Tuning a helical minibinder against a DUF3501 protein

The starting design was a 65-residue, three-helix minibinder, modelled against a bacterial protein of the DUF3501 family. All structures and binding outcomes here came from computation, and none was measured in a lab.

Target sequence: MMQPVTIDEVRNIAEYEVWREEWRPRMIAMKDRRRVRVGGHLTFLFENHDTVLYQVQEMMRIERIVRRHEIEHEIRTYNELIPKANGLCASLLIEYETPEERAVWLRKLLGLENHVWFLVGETAPVKASFDTRQISTDRISSVQYVSFQFSPEQAKLFSNAAKLVVDHPEYTAEAVLTAAQLAELSADFR

Starting design: MKKHEIIRQAIRLVKEYKDDPEIIIIVVEIALKLLKEIKKEDDFDDFDLRLINRLENRVMEAKKR

The binder's third helix made most of the contacts. Its Phe47 lay against a target helix bearing Gln55, Glu58, Met59 and Ile62, while its Asp46, Arg50, Arg54 and Glu56 formed salt bridges. The first helix met the target's Ile62 and Glu63, and the second reached the target's Pro99. Below, a changed residue is always the binder's and its partners are the target's.

1. H4Y, D46Y and F47I came together. His4 had no steady partner, Asp46 paired with Lys31 and Arg35, and Phe47 lay along the target helix. The variant was predicted to bind less strongly than the starting design, and no reliable pose emerged. Tyrosine cannot replace Asp46's charge, a plausible cost, though the three changes could not be separated.

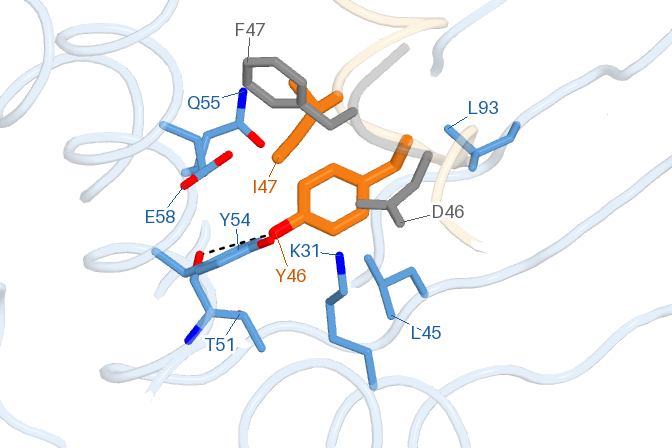
D46Y and F47I near the target's Lys31, Leu45, Gln55 and Glu58, with old side chains gray, new ones orange and target residues blue. These views use one predicted model apiece and draw its polar contacts as dashes; the discussion ignores those that don't recur across predictions.

2. Next were D45E, R50L and E56N. Asp45 grazed Arg24, Arg50 paired with Glu47 and hydrogen-bonded to Gln55 and Ser91, and Glu56 paired with Arg102. This was likely a setback, with the binder's placement left uncertain. Leucine can make none of Arg50's polar bonds and asparagine lacks Glu56's charge, so either could have hurt.

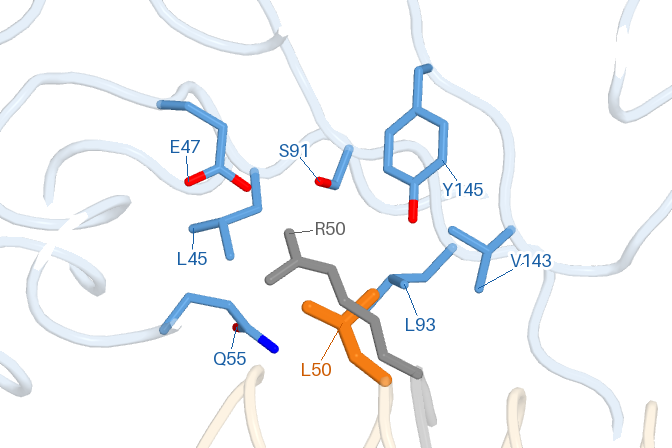
R50L with the target's Glu47, Gln55, Ser91 and Val143.

3. D45R, R54Q and E56S replaced the aspartate beside Arg24, the arginine that lay on Met59 and paired with Glu63, and the glutamate facing Arg102. The computed consequence was a loss, without a dependable pose. Giving up salt bridges while putting a positive charge near Arg24 probably spoiled the electrostatic match.

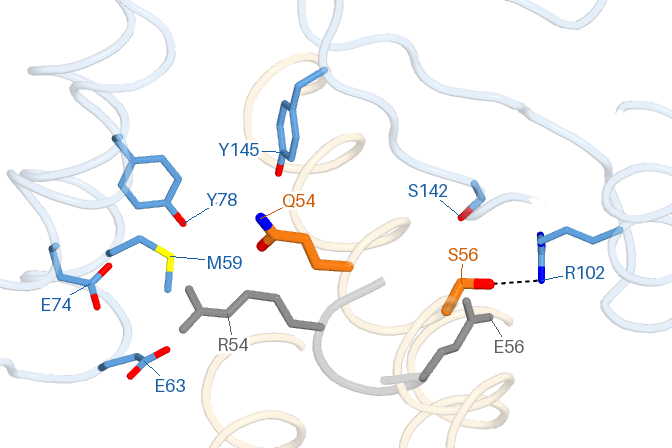
R54Q and E56S with the target's Met59, Glu63 and Arg102.

4. F47Y added a hydroxyl to the ring resting on Gln55, Glu58, Met59 and Ile62. The model expected diminished binding and could not settle on a position for the binder. Since this change stood alone, it suggested that the site had little room for a longer, polar-tipped ring.

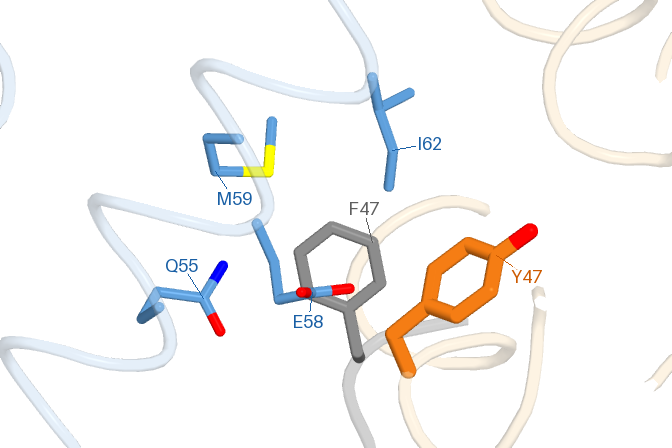
F47Y with the target's Gln55, Glu58, Met59 and Ile62.

5. D46V and F47K changed the aspartate paired with Lys31 and Arg35 and the neighbouring ring on the target helix. The prediction was a regression, with no trustworthy pose. Trading an acid for a hydrophobe and adding a lysine may have been a poor match for those basic target residues.

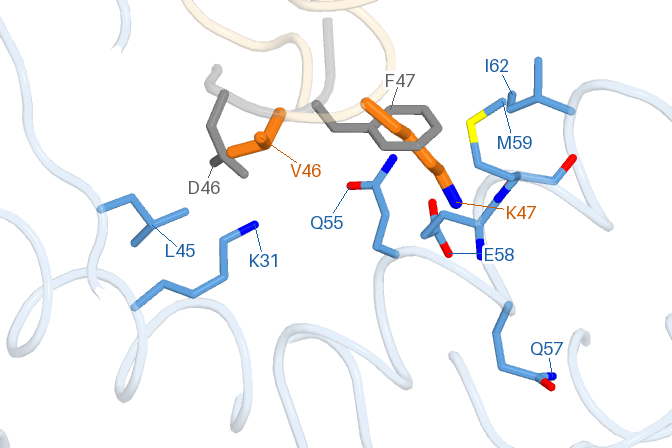
D46V and F47K near the target's Lys31, Glu58 and Met59, with the variant laid onto the earlier design's pose.

6. In R8M and D46I, the old Arg8 touched Ile62 and sat near the like-charged Arg64, while Asp46 held its salt bridges. Predicted binding was weaker, and the docking was unresolved. Any relief from repulsion at position 8 may have been outweighed by losing the acid at 46.

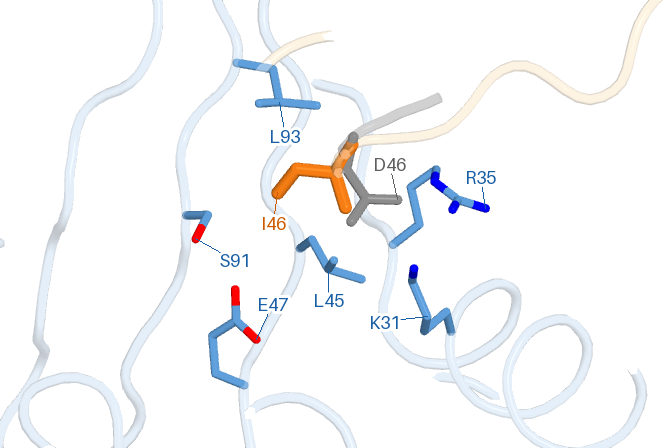
D46I with the target's Lys31, Arg35, Leu45 and Leu93.

7. K39R, F47Y and N53P were combined. Lys39 brushed Tyr96 and Glu97, Phe47 sat on the target helix, and Asn53 hydrogen-bonded to Ser142 and touched Val143. This was a probable step backward, again without a credible pose. F47Y had already fared worse alone, and a mid-helix proline, which lacks a backbone NH, could have distorted the main binding helix.

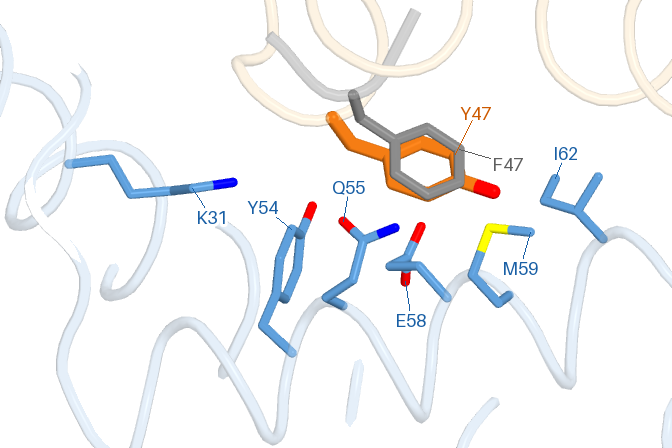
F47Y with the target's Gln55, Glu58, Met59 and Ile62.

8. F47S, L49F and L51A rearranged the bulk along the third helix, where Phe47 lay on the target helix, Leu49 on Glu95 and Leu51 on Met59. Modelled binding showed a gain, and all three were carried forward. Ser47 hydrogen-bonded to Gln55, Phe49 spread across Leu93, Glu95, Ser142 and Val143, and Ala51 only skimmed Met59 and Ile62. The binder's Asp43 gained bonds to Arg24 and its Asp45 to Tyr54, while its Asp46 let go of Arg35 and its Arg50 lost the hydrogen bond to Gln55. Moving the aromatic bulk toward the target's strands may have seated the helix better, but no single change could be credited.

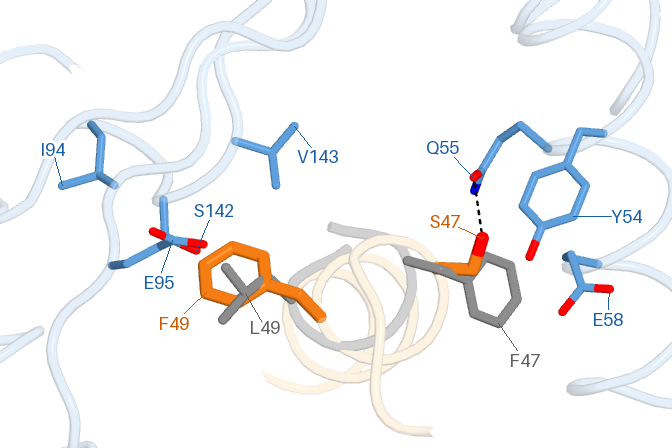
F47S and L49F with the target's Gln55, Glu58, Glu95 and Val143.

9. R8D, K36L and R54Y followed. Arg8 rested on Arg64, Lys36 grazed Thr98 and Glu100, and Arg54 now engaged Met59, Glu63, Glu74 and Tyr78. The model expected poorer binding than for the best design so far and gave no firm pose. Removing the positive charge between two target glutamates was one likely cause.

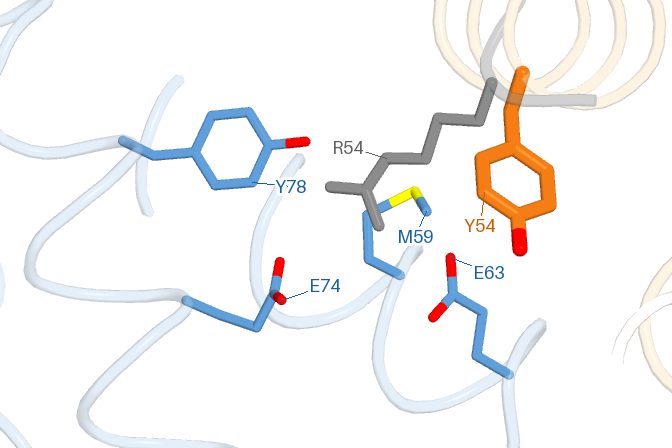
R54Y with the target's Met59, Glu63, Glu74 and Tyr78.

10. D43S altered a loop residue that held Arg24 through a salt bridge and a backbone hydrogen bond. The prediction was essentially no change, and Asp43 stayed. Ser43 hardly reached Arg24, so those bonds apparently contributed little, as often happens with pairs exposed to water.

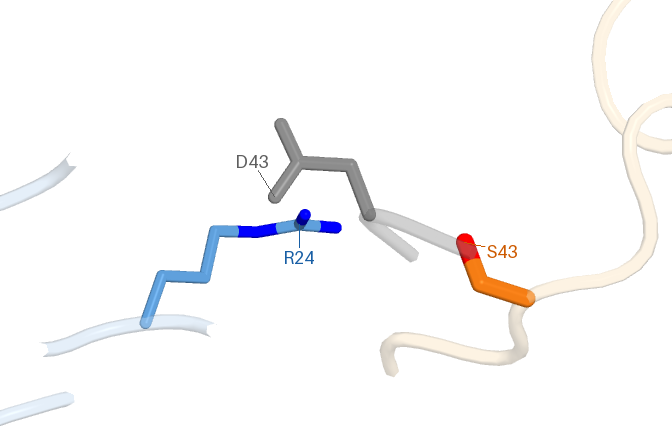
D43S beside the target's Arg24, with the old binder laid onto the new pose.

11. I7A and R54M changed an isoleucine touching Ile62 and the arginine bonded to Glu63, Glu74 and Tyr78. The variant was predicted to bind far less strongly, and its placement was unreliable. Methionine keeps much of arginine's length but loses its charge and hydrogen bonds, while alanine offers Ile62 less surface. Both may have mattered.

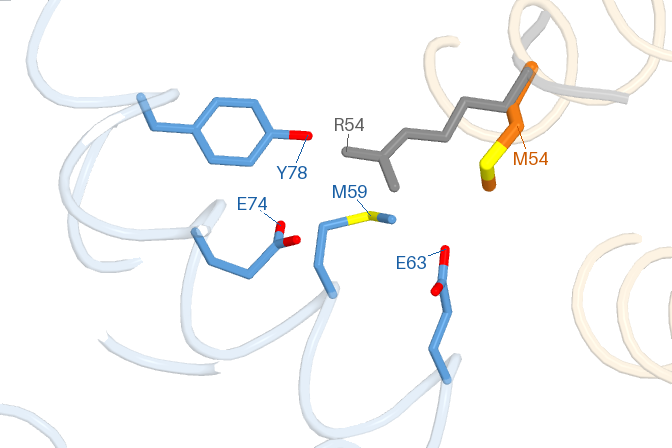
R54M with the target's Met59, Glu63, Glu74 and Tyr78.

12. N53S shortened a side chain that hydrogen-bonded to Ser141 and Ser142 and touched Val143. It was likely a large improvement, and it was kept. Ser53 made the same contacts, so perhaps its smaller size let the helix settle more comfortably. Elsewhere, the binder's Arg8 gained a hydrogen bond to the Ile62 backbone and contact with Glu63, and its Lys15 paired with Glu70. The binder loop's bonds from Asp43 to Arg24 and Asp45 to Tyr54 disappeared.

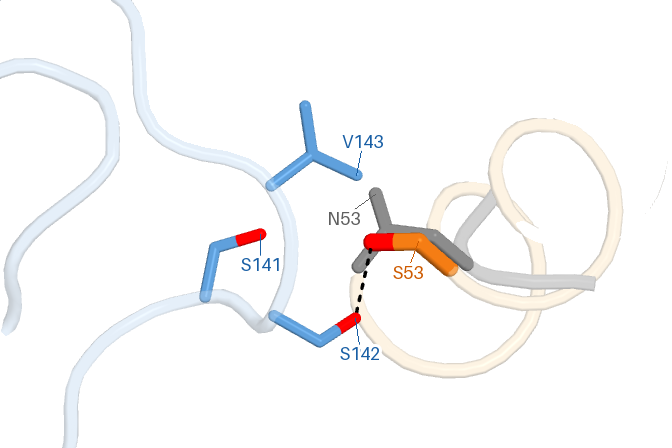
N53S with the target's Ser141, Ser142 and Val143.

13. H4E replaced a histidine that by now rested on Ile62. The computed result was a large loss. Glu4 formed a salt bridge with Arg61, and new contacts appeared elsewhere, but the binder's Arg8, Lys15 and Lys36 lost touch with Glu63, Glu70 and Pro99, respectively. The new ion pair may have come at the price of packing and a shifted fit.

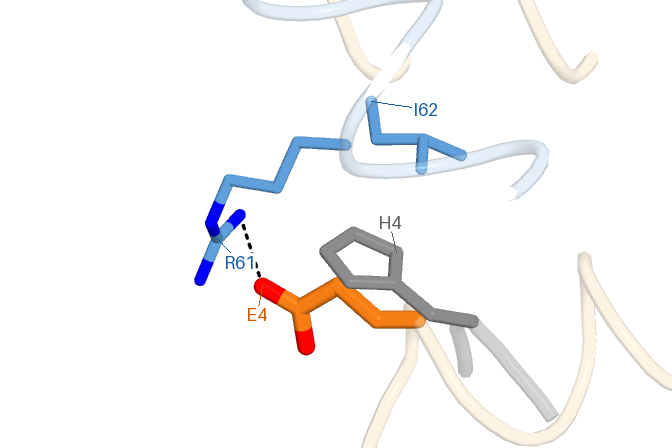
H4E with the target's Arg61 and Ile62.

14. S47D, F49A and M60Y came together. Ser47 bonded to Gln55 beside Glu58, Phe49 covered the patch around Leu93 and Val143, and Met60 leaned on Arg139. The model expected sharply diminished binding and found no convincing pose. Alanine would uncover that patch and aspartate could repel Glu58, though neither effect was isolated.

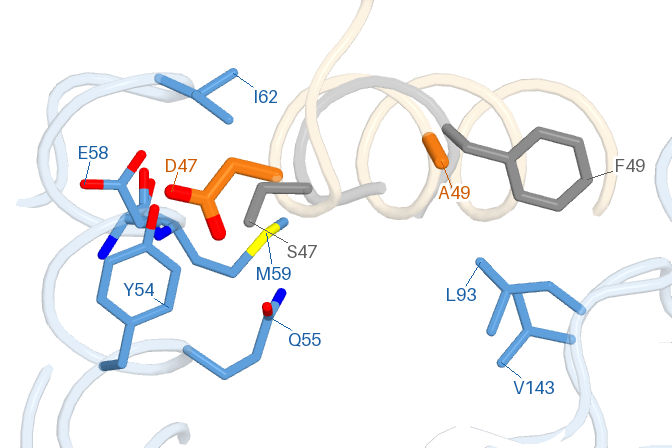
S47D and F49A near the target's Gln55, Glu58, Leu93 and Val143, with the variant laid onto the earlier design's pose.

15. I52F and S53K enlarged an isoleucine that brushed Arg102 and the serine bonded to Ser141 and Ser142. This was a steep predicted regression, with no settled pose. Crowding seemed plausible, since serine had already outperformed the larger asparagine at 53, but the added phenylalanine could have contributed too.

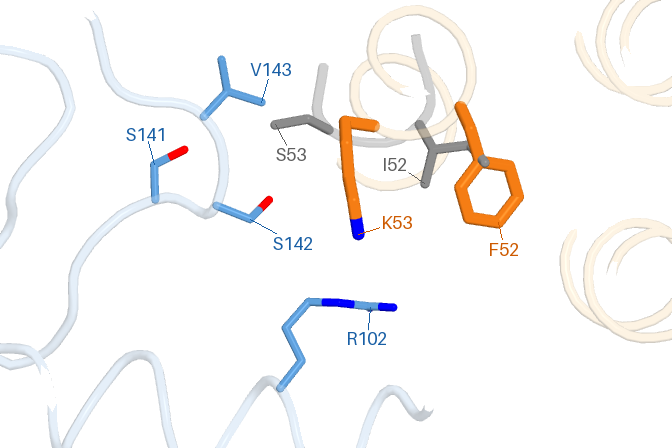
I52F and S53K with the target's Arg102, Ser141, Ser142 and Val143.

16. I11R and K36N changed an isoleucine resting on Glu63 and a lysine that touched Thr98 and Pro99 and paired with Glu100. Predicted binding was stronger, and both were carried forward. Arg11 added a salt bridge to Glu63, while Asn36 kept only the Pro99 contact. The binder's Lys33 took over Glu100, its Leu32 reached Pro99, and its Arg50 regained the hydrogen bond to Gln55. Either the new charge pair or a snugger second helix could have helped.

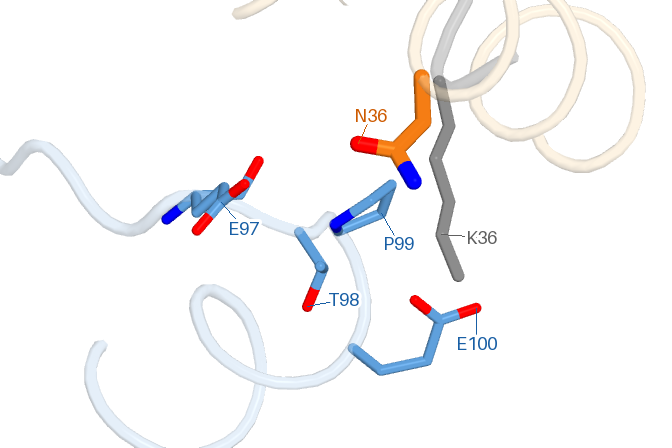
K36N with the target's Glu97, Thr98, Pro99 and Glu100.

17. R12Q, I25D and D45S changed two residues without steady target contacts and an aspartate now paired with Arg24, close to the like-charged Glu58. This was likely a major setback. Gln12 and Asp25 stayed clear of the target, and Ser45 only grazed Arg24. The binder's Arg8 lost its hydrogen bonds to the target backbone and its Leu32 left Pro99, although its Asp46 and Ala51 gained contacts. Besides the lost salt bridge, a charge at hydrophobic position 25 may have unsettled the binder's own fold.

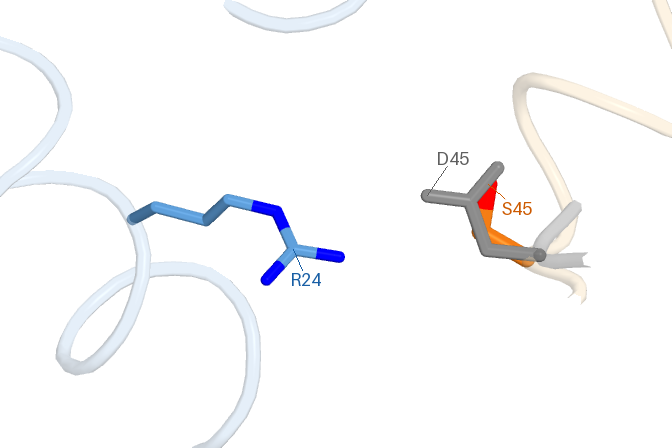
D45S beside the target's Arg24.

18. R11I restored isoleucine where arginine touched and paired with Glu63. The model showed no real difference, so Arg11 stayed. Ile11 still rested on Glu63 without the salt bridge, and the binder's Lys33 lost Glu100. Those charge pairs therefore seemed dispensable, pointing to K36N as the likelier source of the gain in variant 16.

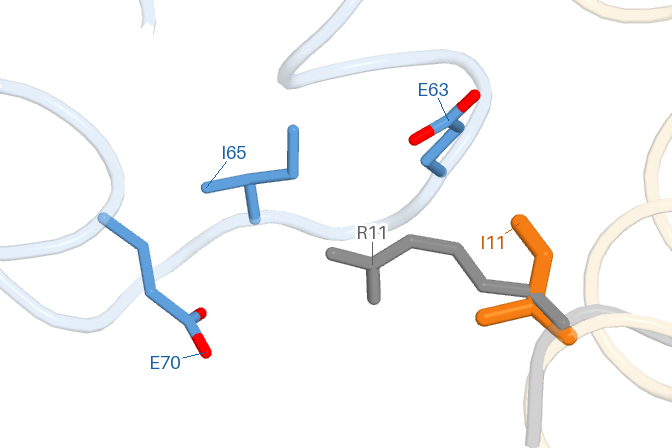
R11I with the target's Glu63, Ile65 and Glu70.

The best design overall was variant 16, carrying I11R, K36N, F47S, L49F, L51A and N53S. It was predicted to bind far better than the start, with a confidently modelled interface.

Final design: MKKHEIIRQARRLVKEYKDDPEIIIIVVEIALKLLNEIKKEDDFDDSDFRAISRLENRVMEAKKR

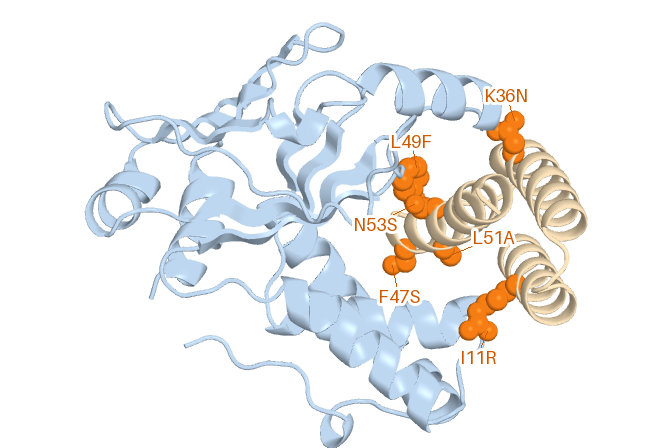
The final complex, with the target pale blue, the binder pale orange and side chains that differ from the start as orange spheres.

The predictions favored a binder anchored by its third helix. The clearest preference was for a small hydrogen-bonding serine at 53, against the target's Ser141 and Ser142. As a group, they also favored an aromatic at 49 over the target's Leu93 and Val143, serine at 47 beside its Gln55, and alanine at 51. Charges worth keeping, judging from combined changes, were the binder's Asp46, Arg50, Arg54 and Glu56, facing the target's Lys31, Glu47, Glu63/Glu74 and Arg102, respectively.

Around that core, the models favored the binder's His4 and Ile7 against the target's Ile62, and probably asparagine at 36 beside its Pro99, while positions 11 and 43 tolerated either side chain tried. They argued against glutamate at 4 and tyrosine at 47 and, less directly, against proline or lysine at 53 and an acid at 25. An extra salt bridge was no guarantee of better predicted binding, and fit appeared to count for more.